# Fitting an antibody to a bacterial DUF5659 protein

How can one binder suit hydrophobic patches, exposed backbone and charges of both signs? This site on a bacterial DUF5659 domain-containing protein presents them all, across helices, strands and loops. The binder is an antibody Fv. All structures and binding outcomes here are computed, with nothing measured experimentally.

Target sequence: MKTKDFGISCLLASHRCEMTGHELDQRGQVWIEFRDTDLTRKLEREFFSGTATVNLADYLSAYKNIKTLIFNLRRQAYGDQEYELHRRPANI

Starting design: VH: QVQLVQSGAEVKKPGSSVKVSCKASGGNVISDTLIWVRQAPGQGLEWMGRIIILFGNPNYAQKFQGRVTITADKSTTTAYMELSSLRSEDTAVYYCARGIPRSFSHPLADWGQGTLVTVSS VL: DIQMTQSPSTLSASVGDRVTITCRASQSVSTRLAWYQQKPGKAPKLLIYKASTLQSGVPSRFSGSGSGTEFTLTISSLQPDDFATYYCQQSDDGRYTFGQGTKLEIK

Computed backbone of the complex, before any changes:
Amino acid sequence: MKTKDFGISCLLASHRCEMTGHELDQRGQVWIEFRDTDLTRKLEREFFSGTATVNLADYLSAYKNIKTLIFNLRRQAYGDQEYELHRRPANI
Amino acid sequence: QVQLVQSGAEVKKPGSSVKVSCKASGGNVISDTLIWVRQAPGQGLEWMGRIIILFGNPNYAQKFQGRVTITADKSTTTAYMELSSLRSEDTAVYYCARGIPRSFSHPLADWGQGTLVTVSS
Amino acid sequence: DIQMTQSPSTLSASVGDRVTITCRASQSVSTRLAWYQQKPGKAPKLLIYKASTLQSGVPSRFSGSGSGTEFTLTISSLQPDDFATYYCQQSDDGRYTFGQGTKLEIK
């Protein structure tokens, strides 16, 4: 399962779903791939239905790690100056 | 530049365990994939497992599931590979390598110097 | 569980020759394929990634092609430095598998 959605990525990482890959596309979007399992499918359904739950400490840890991953991917690909020009504000 | 420095050569007895370290220095490697590959004398490359230091969750090759443990320390940017229940056929050079996330391929751009592990009675 | 099969296992060639090495996957790996060169006593060196993208600093006589299950590495005009062992490697689904290798020898 591939996603560019920050919320889904944090939810899956909060439940320790296996990350199998990640990539920066041509438009500057970070895609994260998770192993397709019954758990990843269940969590995706719960996310869209608004019923997903997560341990708060696990979510905060996942949030920090996913943000760090995205930041580092963009910085490596575009360099500091170009990364700053294409980056979205951190709080959206 | 990123450099991967591995621990030194080891001689082990059958039935024991070995733990090889791989320290990454230079550049920002915390979000990169580190993998372990071995090569027996005169043989090809064999993938053992991988870890992303930032997340700490390893993935293992089927052949080594149950015998290999891969861990990482974020503060020192060091990965560890432990292989248990050693046999003579585990005699090999063990490499760590860094996969760069330029695509889902994660090409292995940087390699450690290798660690010779010899298993003999 | 993806098996990678290289052919030939050994290839004899002369300086200036064009050589082709083939790699076959047991199931589709899309373009998640890399090629490496290894010389005796040294770690492997990345040549090609994403099936056809040349790594920085690698000579342009190296090229790669293919997708899905069949891939090729081509050296257009063999140089003395190119006698080595070559490996393909897939990385689909966060798992890595190497081919058994192709030893390129001087004829």

Numbering runs sequentially along each chain. Antibody residues are marked VH or VL, and unmarked residues belong to the target. Each candidate is built on and compared with the baseline, the best design so far.

## VL Asp93→Glu

VL Asp93 holds the target's Arg35 through a salt bridge and a backbone hydrogen bond. What does a longer acid do?

Result: Predicted affinity is essentially unchanged, and the baseline stays. Both interactions persist, suggesting room for either length.

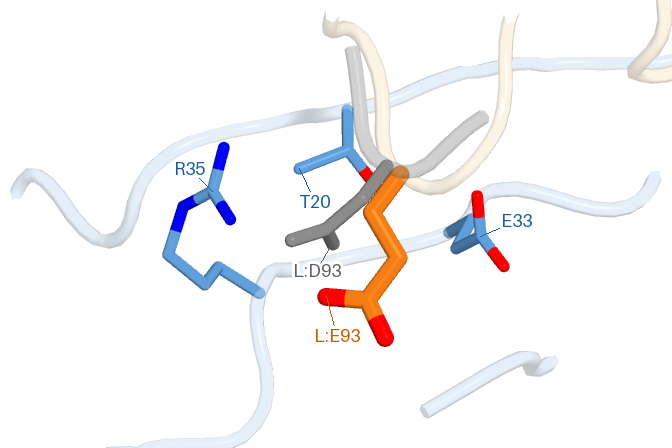
VL Asp93→Glu, with the old side chain gray, the new one orange, and target Thr20, Glu33 and Arg35 blue. In every panel, a dashed line is a polar contact in that particular model; the discussion ignores those that don't recur across predictions.

## VH Phe55→Lys/VH Ser103→Arg/VL Asp93→Leu

VH Phe55 nestles against Met19, Asn65, Ile66 and Leu69, VH Ser103 grazes His22 and Glu23, and VL Asp93 pairs with Arg35. What follows from adding two positive charges and removing a negative one?

Result: The candidate scores far below the baseline and has no reliable pose. A charge in a hydrophobic patch and a missing salt bridge are plausible causes, but neither is isolated.

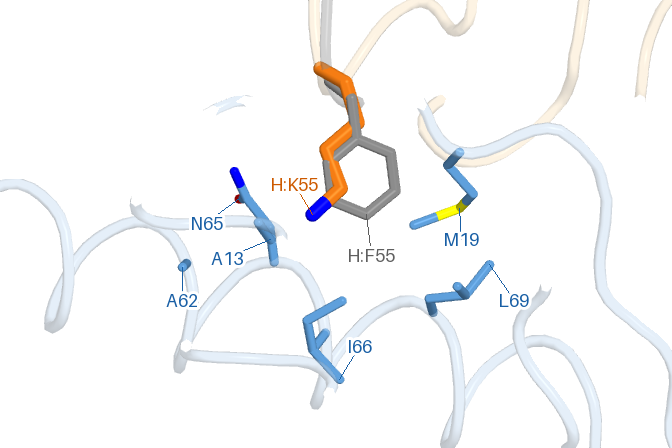
VH Phe55→Lys, overlaid on the earlier pose, with target Met19, Asn65, Ile66 and Leu69.

## VH Phe104→Met

In CDR-H3, VH Phe104 lies against Lys2, Gly21, His22, Glu23, Trp31 and Glu33. How does a flexible chain compare with the ring?

Result: Predicted affinity increases, making this the baseline. Methionine keeps those neighbours and its backbone hydrogen-bonds to Glu23, while the VH Ser31 backbone bonds to His22. Flexibility may let the loop settle better against the strands.

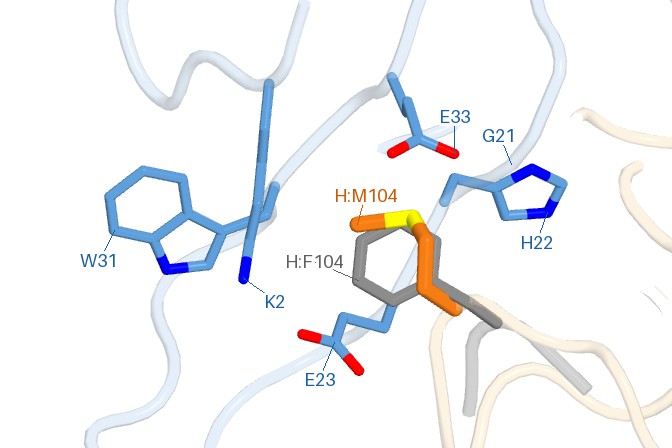
VH Phe104→Met among target Lys2, His22, Glu23, Trp31 and Glu33.

## VH Leu54→Asn

VH Leu54, in CDR-H2, rests on the helical residues Asn65, Thr68 and Leu69. How does a polar residue of similar size fare?

Result: The substitution is predicted to diminish binding and is dropped. Asparagine touches Asn65 and hydrogen-bonds to its backbone but leaves Thr68 and Leu69. The bond apparently cannot repay the lost nonpolar contact.

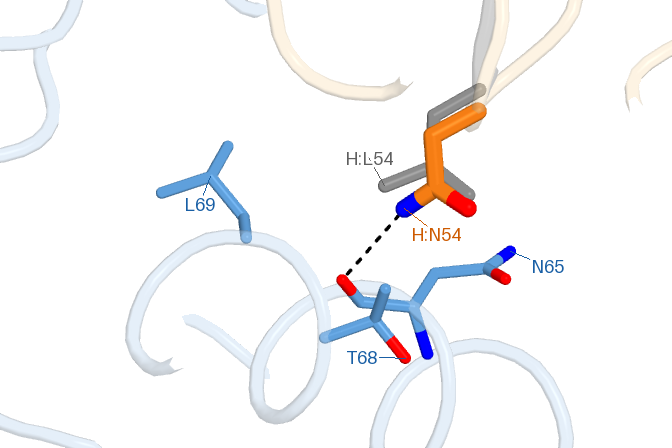
VH Leu54→Asn beside target Asn65, Thr68 and Leu69.

## VH Ser31→Thr

VH Ser31, in CDR-H1, touches Leu69 and hydrogen-bonds to Asn72 and, through its backbone, His22. Does an added methyl group matter?

Result: The candidate scores about level with the baseline, which stands. Threonine keeps the His22 and Leu69 contacts and trades the Asn72 bond for packing, seemingly an even exchange.

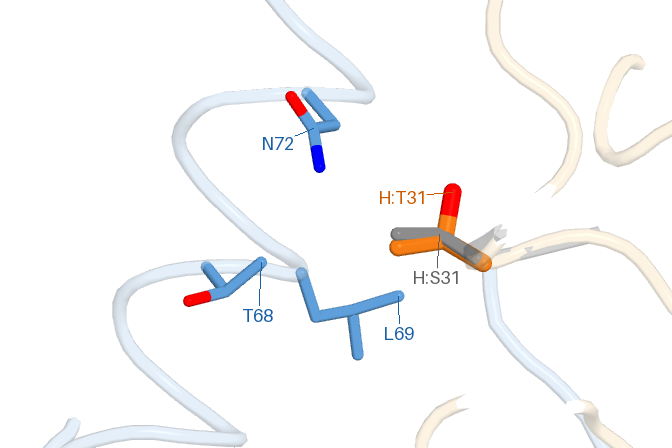
VH Ser31→Thr near target Thr68, Leu69 and Asn72.

## VH Asn28→His/Phe55→Tyr/Pro101→Gly

VH Asn28 bonds to Asn72 and Gln76, VH Phe55 covers the hydrophobic patch, and VH Pro101 meets His22 and Leu73. What happens when all three change?

Result: Predicted affinity decreases, so none is kept. VH His28 moves from Asn72 to Arg75, and VH Gly101 replaces packing with a backbone bond to His22. VH Tyr55 abandons Asn65, Ile66 and Leu69 for Ala13 and the Cys17 backbone, perhaps to satisfy its hydroxyl. Any of these could contribute.

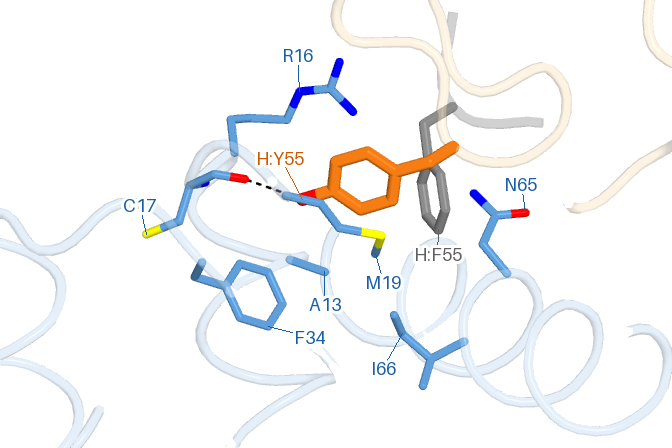
VH Phe55→Tyr with target Ala13, Cys17, Met19, Asn65 and Ile66.

## VH Asn28→Leu

VH Asn28 hydrogen-bonds to Asn72 and, through its backbone, Gln76. What if it becomes nonpolar?

Result: Predicted binding hardly shifts, and the baseline stays. Leucine loses both bonds but lies along Asn72, Arg75 and Gln76, which probably compensates.

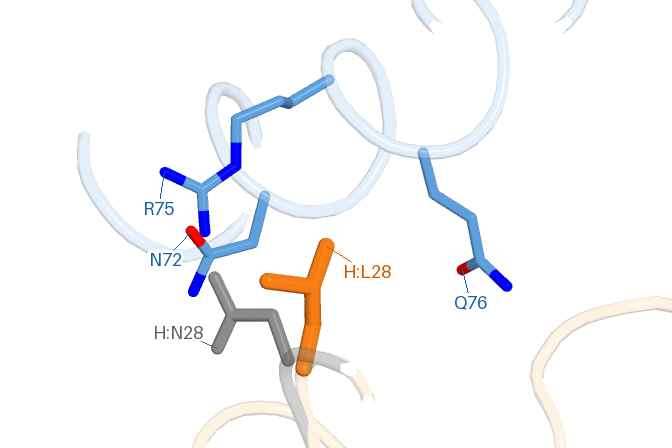
VH Asn28→Leu beside target Asn72, Arg75 and Gln76.

## VH Leu54→Tyr

VH Leu54 sits against Asn65, Thr68 and Leu69. How does a large aromatic side chain fare there?

Result: Predicted affinity decreases sharply, and leucine stays. No dependable pose emerges, so crowding against the helix is only a possible explanation.

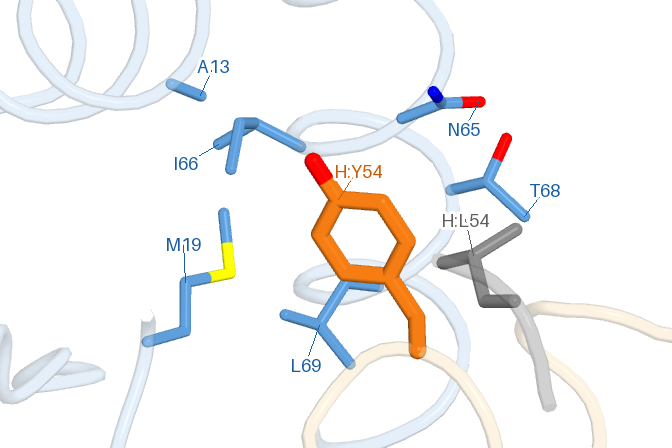
VH Leu54→Tyr with target Met19, Asn65, Thr68 and Leu69.

## VH Asp32→Gly/Arg50→His/Phe55→Trp

VH Asp32 skims Gln76, VH Arg50 engages the Glu18 charge and Met19 backbone, and VH Phe55 contacts both Met19 and the helix. What do two smaller residues and a larger ring do?

Result: Together they are predicted to diminish binding greatly and are discarded. The antibody cannot be placed with confidence. Losing the salt bridge or overfilling the patch could be responsible, but the effects cannot be separated.

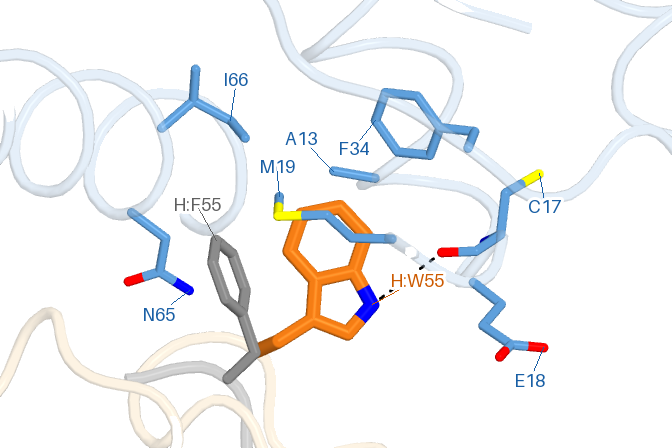
VH Phe55→Trp with target Glu18, Met19, Asn65 and Ile66.

## VH Ile30→Asn

VH Ile30 only brushes Asn72. Does a polar replacement make a difference?

Result: Predicted affinity holds roughly steady, leaving the baseline in place. Asparagine makes no lasting target contact, consistent with a peripheral position.

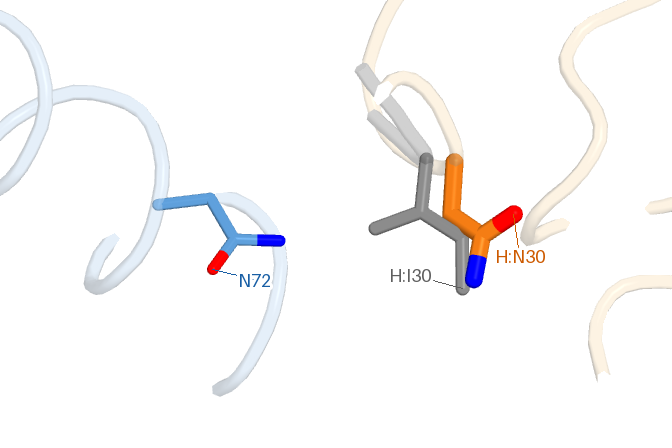
VH Ile30→Asn near target Asn72.

## VH Asn28→Tyr/Thr33→Leu/Ser103→Thr

VH Asn28 bonds to Asn72 and Gln76, VH Thr33 grazes His22, and VH Ser103 lightly meets His22 and Glu23. What does enlarging all three do?

Result: The candidate scores above the baseline and replaces it. VH Tyr28 spans Asn72, Arg75 and Gln76 and hydrogen-bonds to Arg75, while the other two make little or no contact. VH Arg102 gains a backbone-to-backbone bond with Leu24, and VH Pro101 gives up packing but takes over the His22 bond from VH Ser31. Broader helix coverage and backbone pairing may both help, though this candidate isolates no substitution.

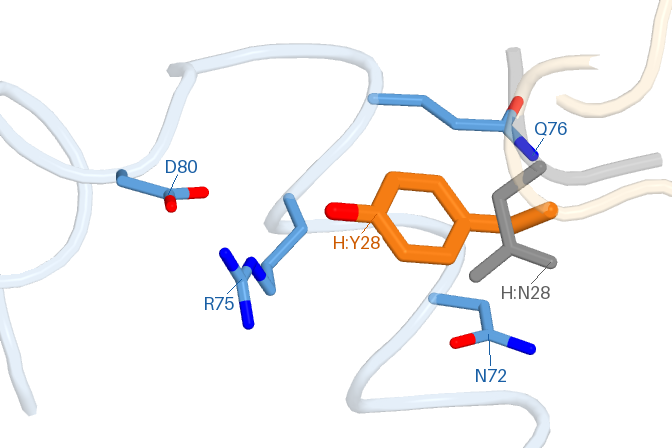
VH Asn28→Tyr beside target Asn72, Arg75, Gln76 and Asp80.

## VL Arg32→His

VL Arg32, in CDR-L1, forms a salt bridge with Glu33. How does histidine compare?

Result: It scores below the baseline and is dropped. Shorter and mostly neutral, histidine finds no steady partner, and the bridge from VL Asp93 to Arg35 also disappears. Lost charge pairing is the likely cost.

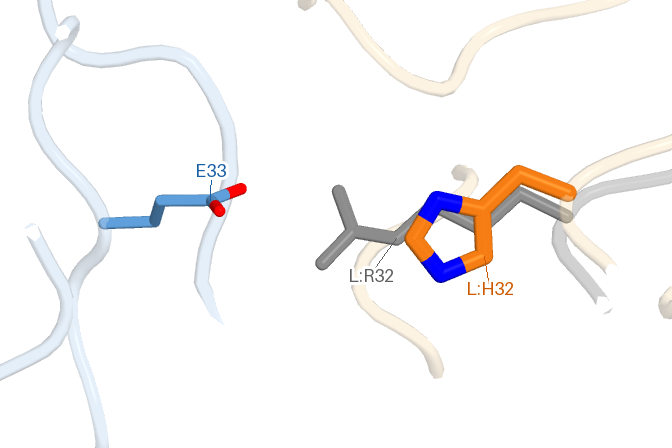
VL Arg32→His near target Glu33.

## VL Asp93→Glu on the current baseline

VL Asp93 still pairs with Arg35. Does the longer acid behave differently now that VH has changed?

Result: Predicted affinity again stays about the same, and aspartate remains. Glutamate preserves both Arg35 interactions, so charge may matter more than length. VH Arg102 loses packing against Leu73 and Gln76 without evident cost.

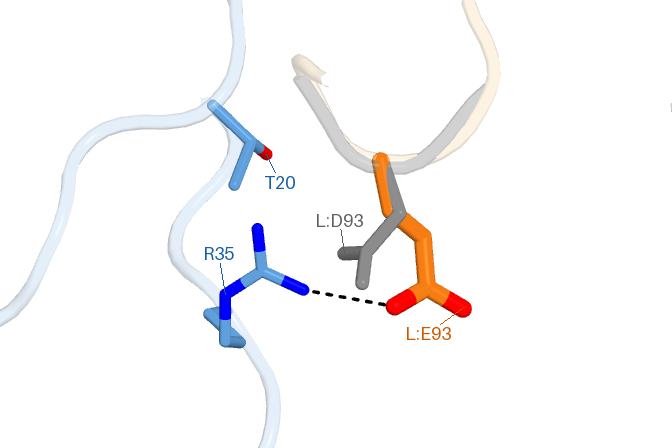
VL Asp93→Glu with target Thr20 and Arg35.

## VH Arg102→Tyr

VH Arg102 pairs backbones with Leu24, contacts Leu24, Leu73, Gln76 and Ala77, and hydrogen-bonds to Gln76. What does a ring do here?

Result: The two designs score alike, so arginine stays. Tyrosine retains only the backbone bond, while VH Ser31 and VH Asp32 gain bonds to Asn72 and Gln76, respectively. Those may compensate, or the side chain may contribute little.

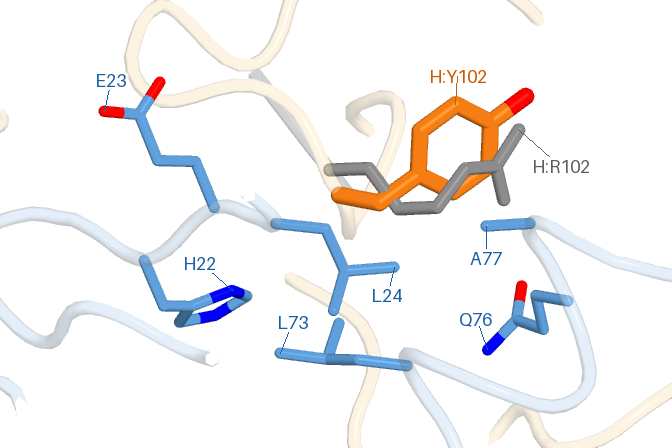
VH Arg102→Tyr among target Leu24, Leu73, Gln76 and Ala77.

## VH Tyr28→Asn

VH Tyr28 covers Asn72, Arg75 and Gln76. What happens if it alone reverts, leaving VH Leu33 and VH Thr103?

Result: The reversal is predicted to diminish binding, so tyrosine stays. Asparagine reaches only Asn72, and VH Arg102 loses some contact with Leu24 and Gln76. This isolates a contribution from tyrosine, probably through its reach along the helix.

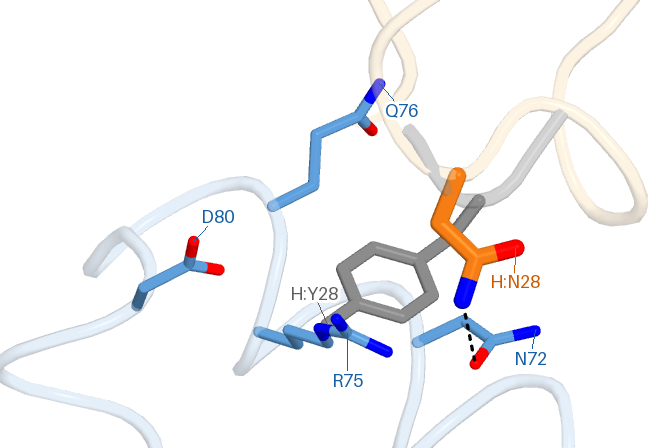
VH Tyr28→Asn with target Asn72, Arg75, Gln76 and Asp80.

## VH Ile52→Phe

VH Ile52, in CDR-H2, touches Met19. How does an aromatic ring compare with its branched chain?

Result: Phenylalanine is predicted to boost binding and joins the baseline. It extends across Met19, Thr20, Gly21 and His22. Because Gly21 has no side chain, the strand plausibly offers a flat seat for the ring.

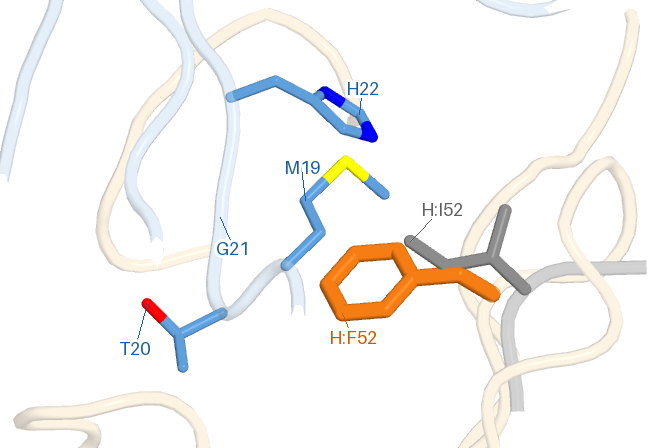
VH Ile52→Phe beside target Met19, Thr20, Gly21 and His22.

## VH His106→Asn

VH His106, in CDR-H3, leans on His22 and hydrogen-bonds to its backbone. What does a smaller polar residue do?

Result: Predicted affinity decreases, and histidine is retained. Asparagine merely skims Thr20, Gly21 and His22, and seems too short to preserve the bond and packing.

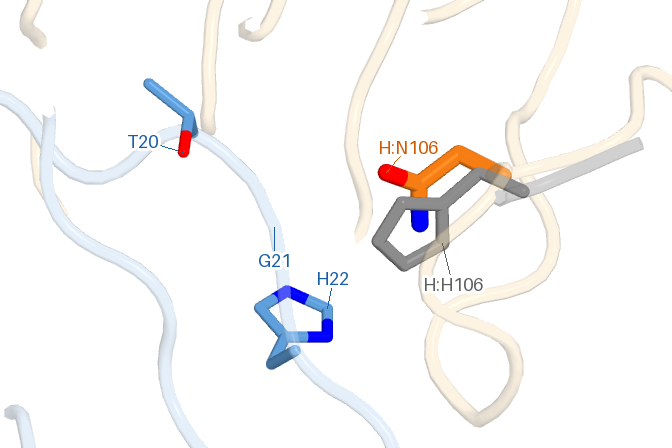
VH His106→Asn near target Thr20, Gly21 and His22.

## What this target wants from a binder

The best design carries VH Asn28→Tyr/Thr33→Leu/Ile52→Phe/Ser103→Thr/Phe104→Met. It scores far above the starting design, and its interface is predicted with moderate confidence.

Final design: VH: QVQLVQSGAEVKKPGSSVKVSCKASGGYVISDLLIWVRQAPGQGLEWMGRIFILFGNPNYAQKFQGRVTITADKSTTTAYMELSSLRSEDTAVYYCARGIPRTMSHPLADWGQGTLVTVSS VL: DIQMTQSPSTLSASVGDRVTITCRASQSVSTRLAWYQQKPGKAPKLLIYKASTLQSGVPSRFSGSGSGTEFTLTISSLQPDDFATYYCQQSDDGRYTFGQGTKLEIK

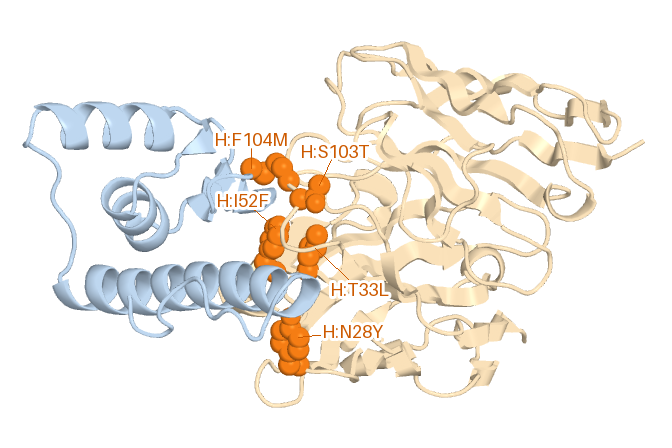
The final complex, with the target pale blue, the antibody pale orange and the changed side chains as orange spheres.

Along the target's strands, the predictions favor an aromatic ring at VH 52, flexible methionine at VH 104 and histidine at VH 106. The VH 102 backbone pairs with Leu24 with either side chain tried.

Against the helix, they favor leucine at VH 54, phenylalanine at VH 55 and tyrosine at VH 28, which in the final model lies on Arg75 and Gln76 and hydrogen-bonds to Asp80. Complementary charges complete the interface: VH Arg50 for Glu18, VL Arg32 for Glu33, and either acid at VL 93 for Arg35.

The predictions argue against asparagine at VH 28, 54 or 106, a bulky ring at VH 54, and losing the charge at VL 32. Replacing VH Phe55 or VH Arg50 also looks risky, although both were changed only alongside other substitutions.